# Side-chain choices in a minibinder for a bacterial mRNA interferase

The starting design is an 88-residue minibinder, modelled with one strand running alongside a strand of its target, a bacterial mRNA interferase, and its helices resting on largely hydrophobic surface nearby.

Target: MERGDIFLVSLNPTSGHEQQGTRPVLIVSPGAFNRLTKTSIVLPITSGSNFARTAGFTVSLMRAGTQTTGVVRCDQPRALDIGSRRGRKLESVPAAVIDEVMAKLATILE

Starting binder: SEEKGKKLMLKALKKYFREKRPKKGKKAKILKMKQNGKFEKDGDFLDILSFSLSIEYIDKDGEERTFNLVFEDPRRVNLPELIKFVNN

Predicted structure:
């Protein structure tokens, strides 16, 4: 499980009950962090072009050349045990996508 | 103590988000930051029973937004390795 991988995972009904079920997520934590904490930090990938008011904190997959489509929600990270949730890797995103995602996250955490 | 655990987790998160990125452009204006967490120490292990981080900020477009990170699954970590990670 490495930064830039897209996994399909089942989400618990915790905060944000509307996110129940299986959906794609983008791993943004590095392998060293994942092994240390046994947890991956992920961003949900959602569909819908009507997220315009969150456009400053989303990254579109429209031009990424990936089979996974939608937008990466950089404002709602989740720390999950992907293995215990029986997550499956779908693909990896191009470097340009993960670079943009990490740049947006860095603006918040310094 | 819970305050030490929260500080350590925040440092680990900041290091992780900044480690692979050169300094760039505009930073968000941070309005408020809240942390909640429950931790237990067991020898060399730190049990992270819960942890959350909420940041209210103004983005580069002037919009007020909230960043929320929740650790959804309780986890046990090697405390010396975590300290080494944040101090490295």
């Amino acid at each position: 499980m490495e930064r830039g991988d897209i996994f399909l995972v089942s989400l618990n009904p915790t905060s944000g009950h509307e996110q129940q079920g299986t959906r794609p997520v983008l791993i943004v934590s590095p392998g060293a962090f994942n092994r240390l904490t046994k947890t991956s930090i992920v961003l949900p990938i959602t569909s819908g072009s009507n997220f315009a008011r969150t456009a400053g904190f989303t990254v579109s997959l429209m031009r990424a050349g990936t089979q996974t489509t939608g937008v990466v929600r950089c404002d709602q990270p989740r720390a999950l045990d992907i293995g215990s949730r029986r997550g499956r890797k779908l693909e990896s995103v191009p470097a340009a996508v993960i670079d943009e995602v990490m740049a947006k996250l860095a603006t918040i955490l310094e | 103590s819970e305050e030490k655990g929260k500080k350590l987790m925040l440092k680990a998160l900041k290091k992780y988000f900044r480690e692979k990125r050169p300094k760039k452009g505009k930073k968000a204006k941070i309005l408020k930051m809240k942390q909640n967490g429950k931790f237990e120490k067991d020898g060399d292990f730190l049990d992270i029973l819960s942890f959350s981080l909420s940041i209210e900020y103004i983005d580069k477009d002037g919009e007020e937004r909230t960043f929320n990170l929740v650790f959804e699954d309780p986890r046990r970590v090697n405390l010396p390795e975590l300290i080494k990670f944040v101090n490295n």

Binder Val70 and Glu72 make backbone hydrogen bonds with target Ala79. The binder's first helix brings Tyr16 against target Pro30 and Ile41, while its second helix meets target Leu36.

All structures and outcomes here are computed, so each shift in binding is a prediction and not a measurement. Every trial alters the best design so far, called the reference, and is compared with it.

## 1. Position 60

Binder Lys60 sits in a loop, with no lasting hold on the target. What does an aromatic ring do here, in p.Lys60Phe?

Predicted binding is about the same, and the change is not kept. Phe60 reaches target Thr107, but a small polar partner probably offers the ring little burial.

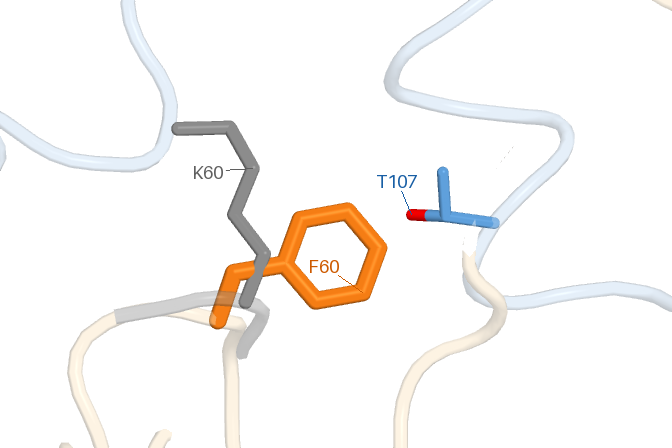
The change p.Lys60Phe beside target Thr107, with the old side chain gray, the new one orange and the target's residues blue. In every panel, a dashed line is a polar contact in that particular model; some don't hold up in repeat predictions, and the text doesn't count them.

## 2. Position 19

Binder Glu19, another loop residue, also lacks a regular partner. Does p.Glu19Tyr make a difference?

It is expected neither to help nor to hurt, so Glu19 stays. The tyrosine hydrogen-bonds to target Asp99 and lies against Met102, while binder Lys20 leaves target Arg3. These shifts may offset each other.

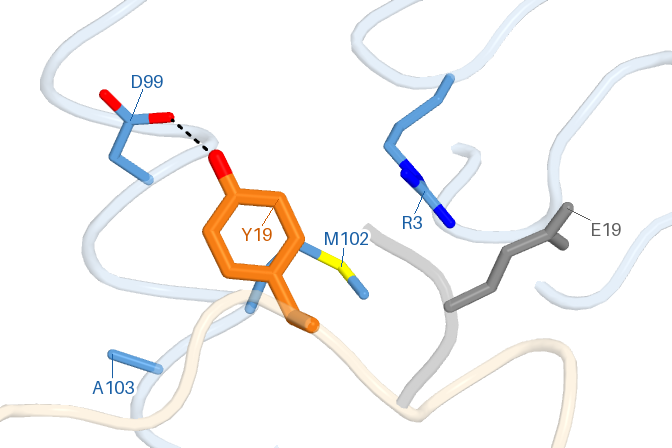
The change p.Glu19Tyr near target Arg3, Asp99, Met102 and Ala103, with the old binder overlaid on the new pose.

## 3. Position 30

In the binder's first strand, Ile30 just grazes target Ile108. How does the longer side chain of p.Ile30Tyr fare?

It comes out level in the prediction and is set aside. Tyr30 rests on target Ile108 and Glu110 and hydrogen-bonds to their backbones, perhaps only replacing bonds that water would supply.

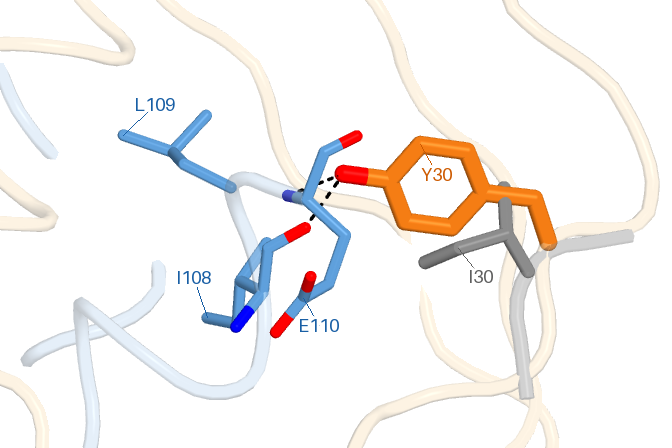
The change p.Ile30Tyr with target Ile108, Leu109 and Glu110.

## 4. Position 18

Binder loop residue Arg18 makes no consistent target contact. What follows from exchanging one positive group for another, in p.Arg18Lys?

The change is computed to be neutral, and the reference stands. Lys18 merely brushes target Glu110, probably too lightly to matter.

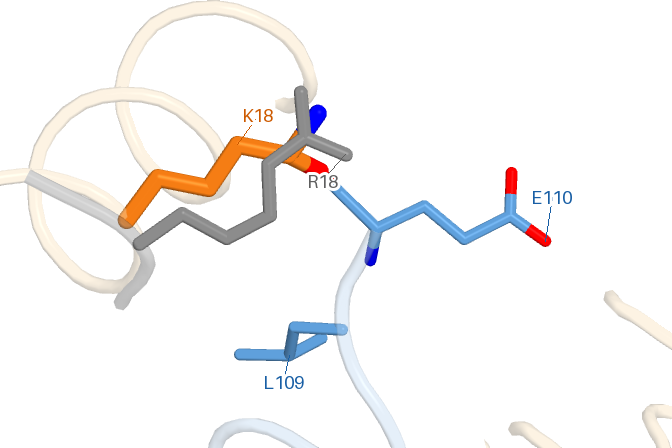
The change p.Arg18Lys with target Leu109 and Glu110.

## 5. Position 21

Further along the binder loop, Arg21 skims target Met102. Does the same exchange, p.Arg21Lys, matter here?

Predicted binding holds steady, and Arg21 is retained. Lys21 finds no stable partner. Binder Lys20 trades target Arg3 for a salt bridge to Asp99, and binder Pro22 meets target Ala106, suggesting a loop with several comparable arrangements.

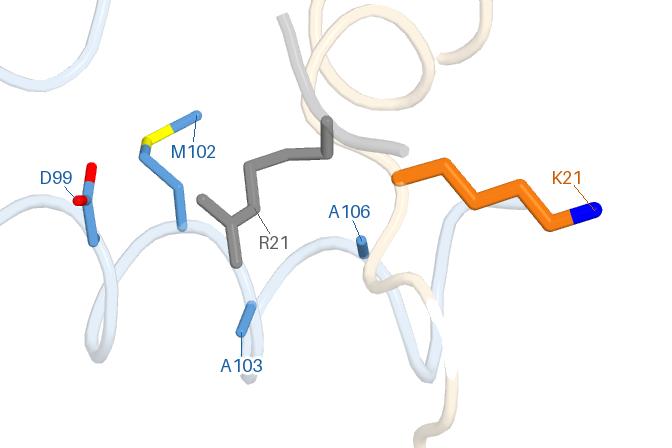
The change p.Arg21Lys with target Asp99, Met102, Ala103 and Ala106.

## 6. Positions 17 and 75

Phe17, in the binder's first helix, lies on target Met102, Leu105 and Leu109. Arg75, in its fourth strand, bonds to the backbone of target Lys38 and forms a salt bridge with Asp81. What happens with p.Phe17Tyr/p.Arg75Tyr?

The pair ties with the reference in the prediction and is dropped. Tyr17 keeps the same partners, while Tyr75 gives up arginine's contacts and leans on target Thr37. The salt bridge may be dispensable, although the changes could mask each other.

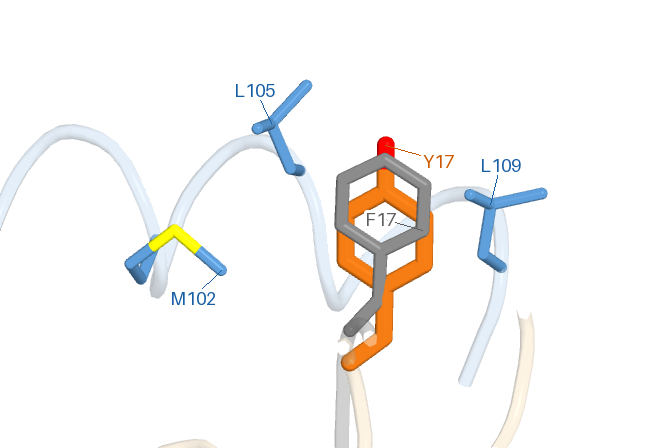
The change p.Phe17Tyr with target Met102, Leu105 and Leu109.

## 7. Positions 21 and 69

Binder Arg21 lightly meets target Met102, and Leu69, in the binder's third strand, sits against target Ile41, Pro77, Arg78 and Ala79. What do two small polar residues do, in p.Arg21Asn/p.Leu69Ser?

They are predicted to impair binding severely, and neither is kept. The complex cannot be placed reliably, so new contacts are unknown. Losing leucine's hydrophobic bulk is the likelier cause, since position 21 tolerates lysine, but neither change is tested alone.

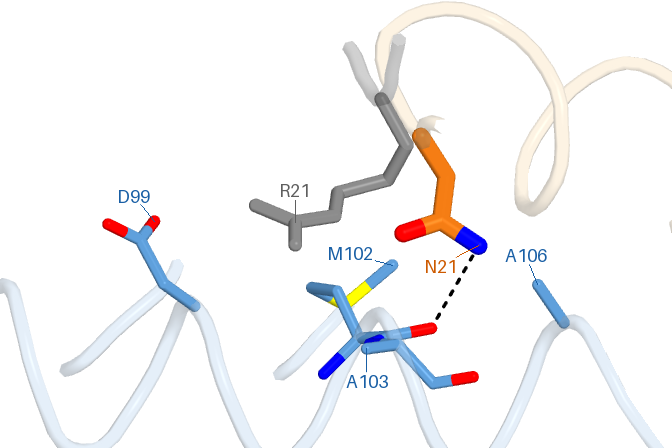
The change p.Arg21Asn with target Asp99, Met102, Ala103 and Ala106.

## 8. Positions 20 and 65

Binder loop residue Lys20 rests on target Arg3, while binder Arg65, in the third strand, grazes target Arg53 and Thr54. How does the more hydrophobic p.Lys20Val/p.Arg65Trp compare?

It comes out behind in the prediction and is discarded. Its position on the target is too uncertain for contacts to explain the loss or single out either change.

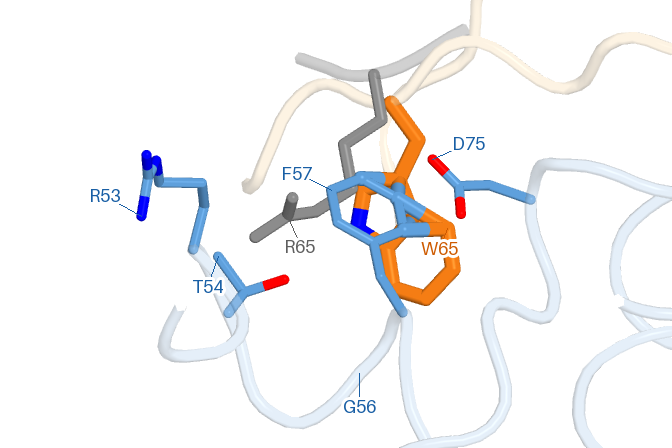
The change p.Arg65Trp with target Arg53, Thr54, Gly56, Phe57 and Asp75.

## 9. Positions 17 and 18

Binder Phe17 covers target Met102, Leu105 and Leu109, while the neighboring binder Arg18 is largely free. What comes of p.Phe17Arg/p.Arg18His?

Little difference in binding is predicted, and the reference remains. Arg17 has no settled contact, but His18 now touches target Met102. Histidine may partly replace the lost ring, or this patch may contribute less than it appears to.

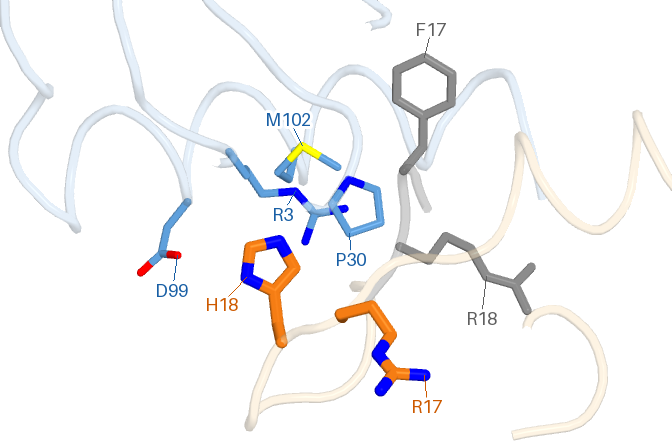
The changes p.Phe17Arg/p.Arg18His near target Arg3, Pro30, Asp99 and Met102, with the old binder overlaid on the new pose.

## 10. Position 28

Binder loop residue Ala28 shares a backbone hydrogen bond with target Thr107. Does adding a hydroxyl through p.Ala28Ser matter?

The computed outcome is essentially unchanged, so alanine stays. Ser28 also bonds to the backbone of target Thr107, and presumably does much the same job.

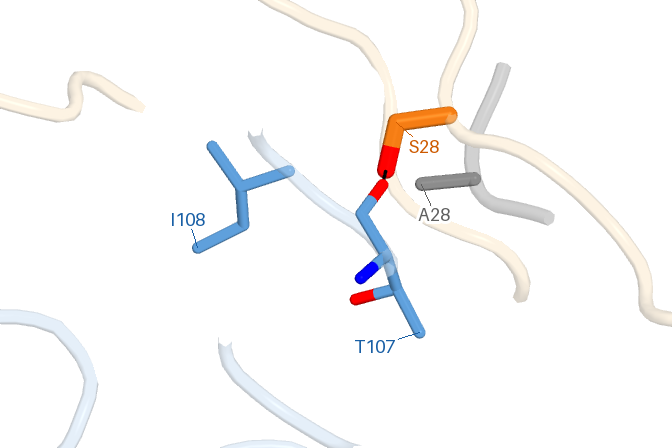
The change p.Ala28Ser with target Thr107 and Ile108.

## 11. Position 75

Binder Arg75 stretches from the fourth strand to target Lys38 and Asp81, making a hydrogen bond and a salt bridge. What does a short, branched side chain do, in p.Arg75Val?

The change is predicted to improve binding and enters the reference. Val75 nestles against target Thr37 and Thr39, and binder Glu72 gains a hydrogen bond to target Asn12. Valine suits strands and can meet threonine methyl groups, a fit that may outweigh the polar contacts of a flexible arginine.

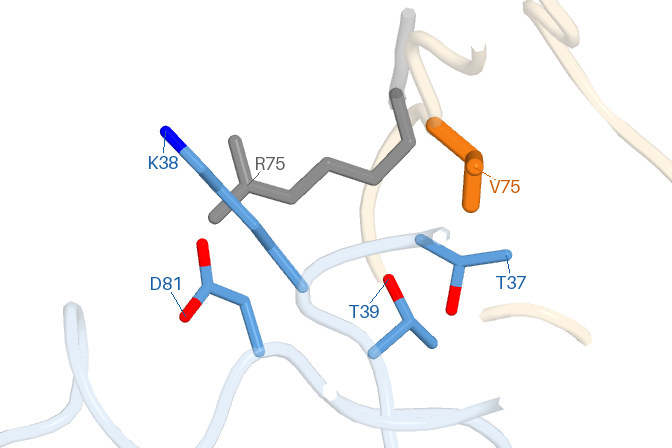
The change p.Arg75Val with target Thr37, Lys38, Thr39 and Asp81.

## 12. Positions 13 and 72

Leu13, in the binder's first helix, only brushes target Ile41 and Leu109. Binder loop residue Glu72 forms a salt bridge with target Arg78, bonds to Asn12 and Ala79, and touches Leu80. Where does p.Leu13Tyr/p.Glu72Ala land?

The pair is computed to be unfavorable and is not adopted. Tyr13 presses on target Ile41, while Ala72 keeps only the backbone bond to target Ala79. From this trial alone, either tyrosine's bulk or glutamate's removal could be responsible.

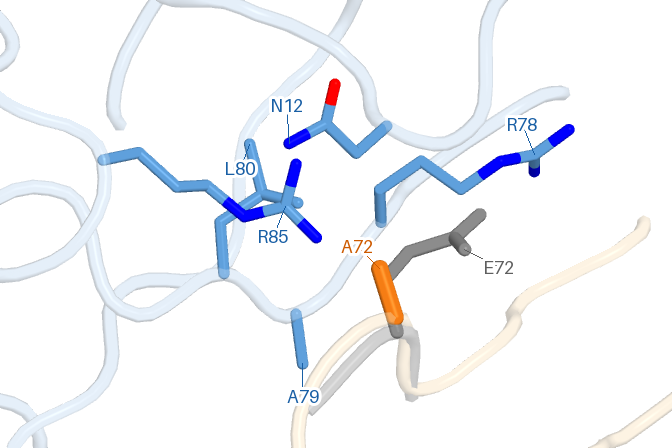
The change p.Glu72Ala with target Asn12, Arg78, Ala79, Leu80 and Arg85.

## 13. Position 72

What about p.Glu72Ala by itself, which trims the binder residue that meets target Asn12, Arg78 and Leu80?

Predicted binding stays about level, and the reference keeps glutamate. Ala72 preserves the backbone bond to target Ala79, so the side-chain contacts appear dispensable. The previous loss therefore points to binder Tyr13, alone or in combination with Ala72.

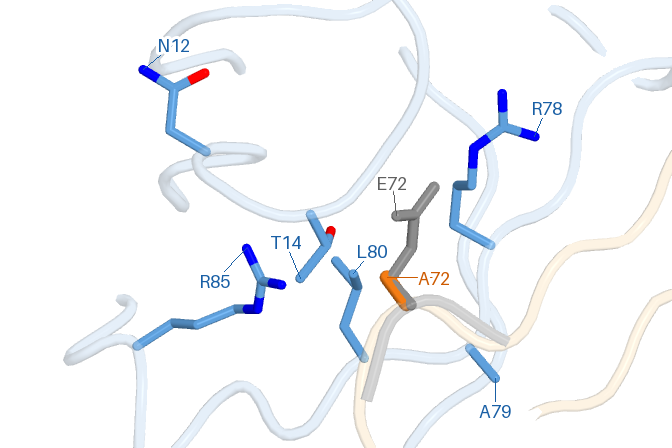
The change p.Glu72Ala with target Asn12, Thr14, Arg78, Ala79, Leu80 and Arg85.

## 14. Position 16

In the current reference, Tyr16 of the binder's first helix lies against target Pro30 and Phe33, and its backbone bonds to target Arg3. What is the effect of p.Tyr16Leu?

It comes out far ahead in the prediction and becomes the reference. Leu16 has the same partners, and shifts elsewhere, such as binder Glu81 reaching target Leu36, do not readily explain so large a gain. Leucine may fit this hydrophobic surface more comfortably, with no hydroxyl to accommodate, or better support the helix.

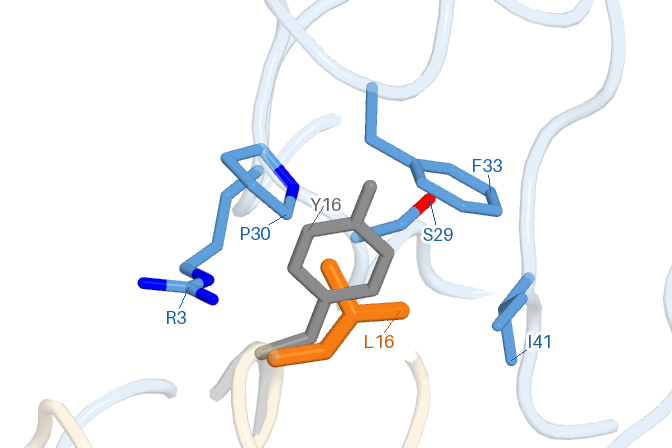
The change p.Tyr16Leu with target Arg3, Ser29, Pro30, Phe33 and Ile41.

## 15. Position 73

Binder loop residue Asp73 bonds to the backbone of target Asp81 and forms a salt bridge with Arg85. How does p.Asp73His compare?

It is expected to hurt, so aspartate stays. His73 keeps the backbone bond and adds contacts with target Thr39 and Leu80, but loses the salt bridge. Backbone bonds from binder Asn68 and Val70 to target Asp75 and Pro77 also disappear, suggesting that the small acidic residue helps keep the strand aligned.

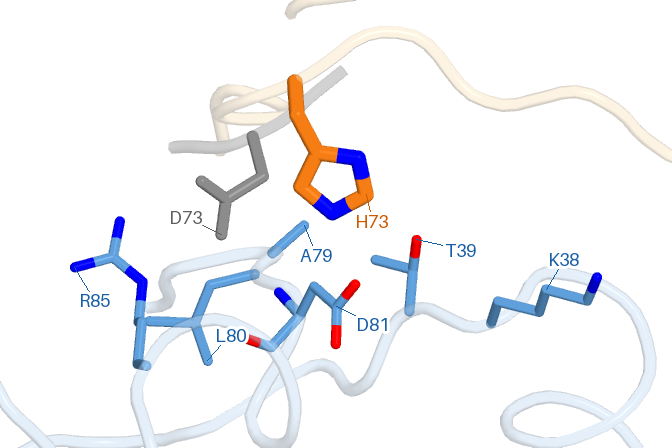
The change p.Asp73His with target Thr39, Leu80, Asp81, Arg85 and their neighbors.

## 16. Positions 22 and 68

Binder loop residue Pro22 has no regular target partner, while Asn68, in the binder's third strand, pairs backbone to backbone with target Asp75. Does p.Pro22Glu/p.Asn68Ser shift the balance?

The pair is computed to be neutral and goes no further. Glu22 remains unengaged and Ser68 keeps the bond, which probably depends little on which of these side chains is present.

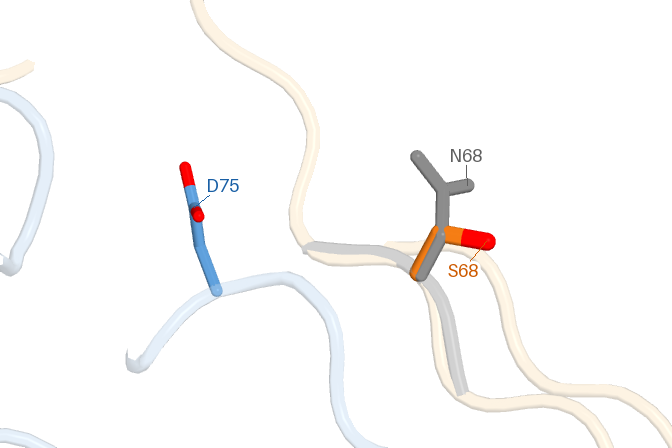
The change p.Asn68Ser with target Asp75.

## 17. Positions 66 and 75

Binder Thr66, in the third strand, skims target Asp75, and binder Val75 rests on target Thr37 and Thr39. What does p.Thr66Glu/p.Val75Asn bring?

It is predicted to impair binding and is set aside. Glu66 still only grazes target Asp75, while binder Asn75 replaces valine's packing with a bond to the backbone of target Thr37. Binder Phe67 and Asn68 both lose target Asp75. Lost hydrophobic contact, repulsion between acids, or both could account for the result.

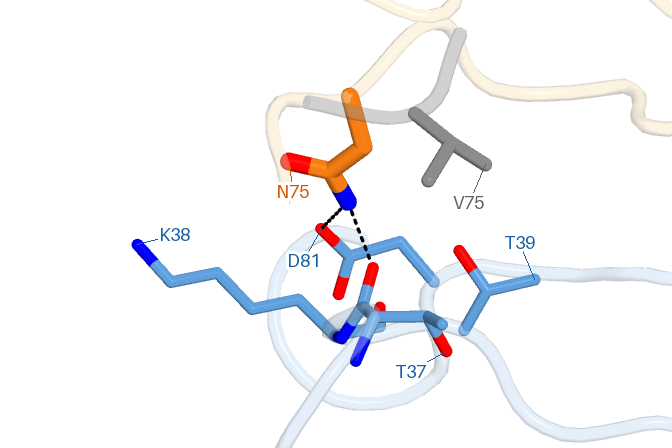
The change p.Val75Asn with target Thr37, Lys38, Thr39 and Asp81.

## 18. Position 23

Binder Lys23 lies in a loop without a persistent target contact. Does the broader charged group of p.Lys23Arg alter anything?

No appreciable change in binding is expected, and lysine remains. Arg23 likewise finds no firm partner, which probably explains the tie.

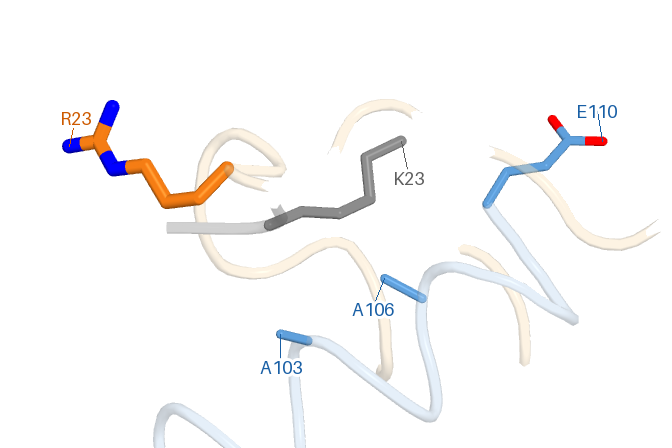
The change p.Lys23Arg with target Ala103, Ala106 and Glu110.

## 19. Positions 12 and 57

Ala12, in the binder's first helix, has no sustained target contact. Tyr57, in its second strand, lies against target Phe57 and Ile108. What happens with p.Ala12Leu/p.Tyr57Phe?

The pair is computed to be favorable, and both changes join the reference. Leu12 reaches target Phe33, while binder Phe57 keeps tyrosine's partners. Binder Arg65 also gains a bond to the backbone of target Ala55. Fuller coverage of Phe33 and removal of a hydroxyl from nonpolar surroundings are both plausible reasons, and this trial cannot separate them.

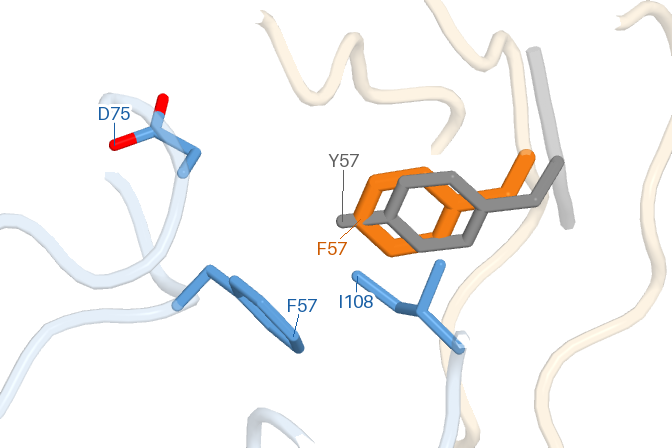
The binder change p.Tyr57Phe with target Phe57, Asp75 and Ile108.

## What this target wants from a binder

The best design overall carries p.Ala12Leu/p.Tyr16Leu/p.Tyr57Phe/p.Arg75Val. It comes out far ahead of the start in the prediction, and its interface is modelled with confidence.

Final binder: SEEKGKKLMLKLLKKLFREKRPKKGKKAKILKMKQNGKFEKDGDFLDILSFSLSIEFIDKDGEERTFNLVFEDPVRVNLPELIKFVNN

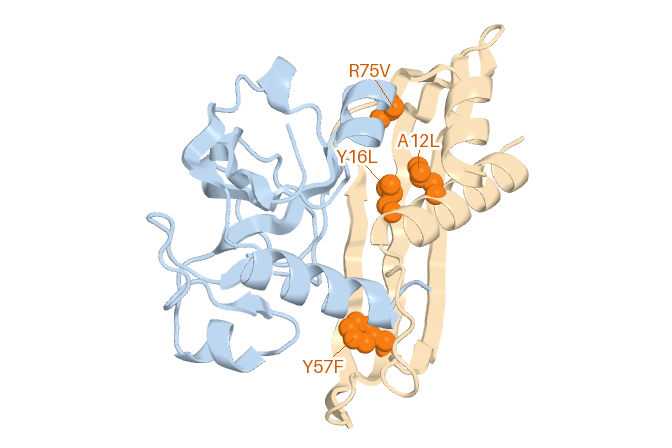
The final complex, with the target pale blue, the binder pale orange and side chains that differ from the start shown as orange spheres.

The predictions favor a binder whose backbone, at positions 68, 70 and 72, pairs with target Asp75, Pro77 and Ala79. Hydrophobic binder residues Phe67, Leu69 and Phe71 line this stretch. At its end, the small, acidic Asp73 faces target Arg85 and is preferred to histidine.

Around that strand, they favor nonpolar side chains of suitable size. The clearest cases are binder Leu16 on target Pro30 and Phe33, and binder Val75 on target Thr37 and Thr39. Binder Leu12 and Phe57 are supported as a pair, the first meeting target Phe33 and the second target Phe57 and Ile108.

They argue for caution with small polar residues at binder positions 69 and 75, tyrosine at 13, glutamate at 66, and valine at 20 together with tryptophan at 65, although all of that evidence comes from paired changes. Extra contacts at binder positions 19, 30 and 60 bring no clear predicted gain, and the salt bridge at 72 appears optional. Predicted binding benefits most from keeping the strand paired and fitting the hydrophobic surface beside it.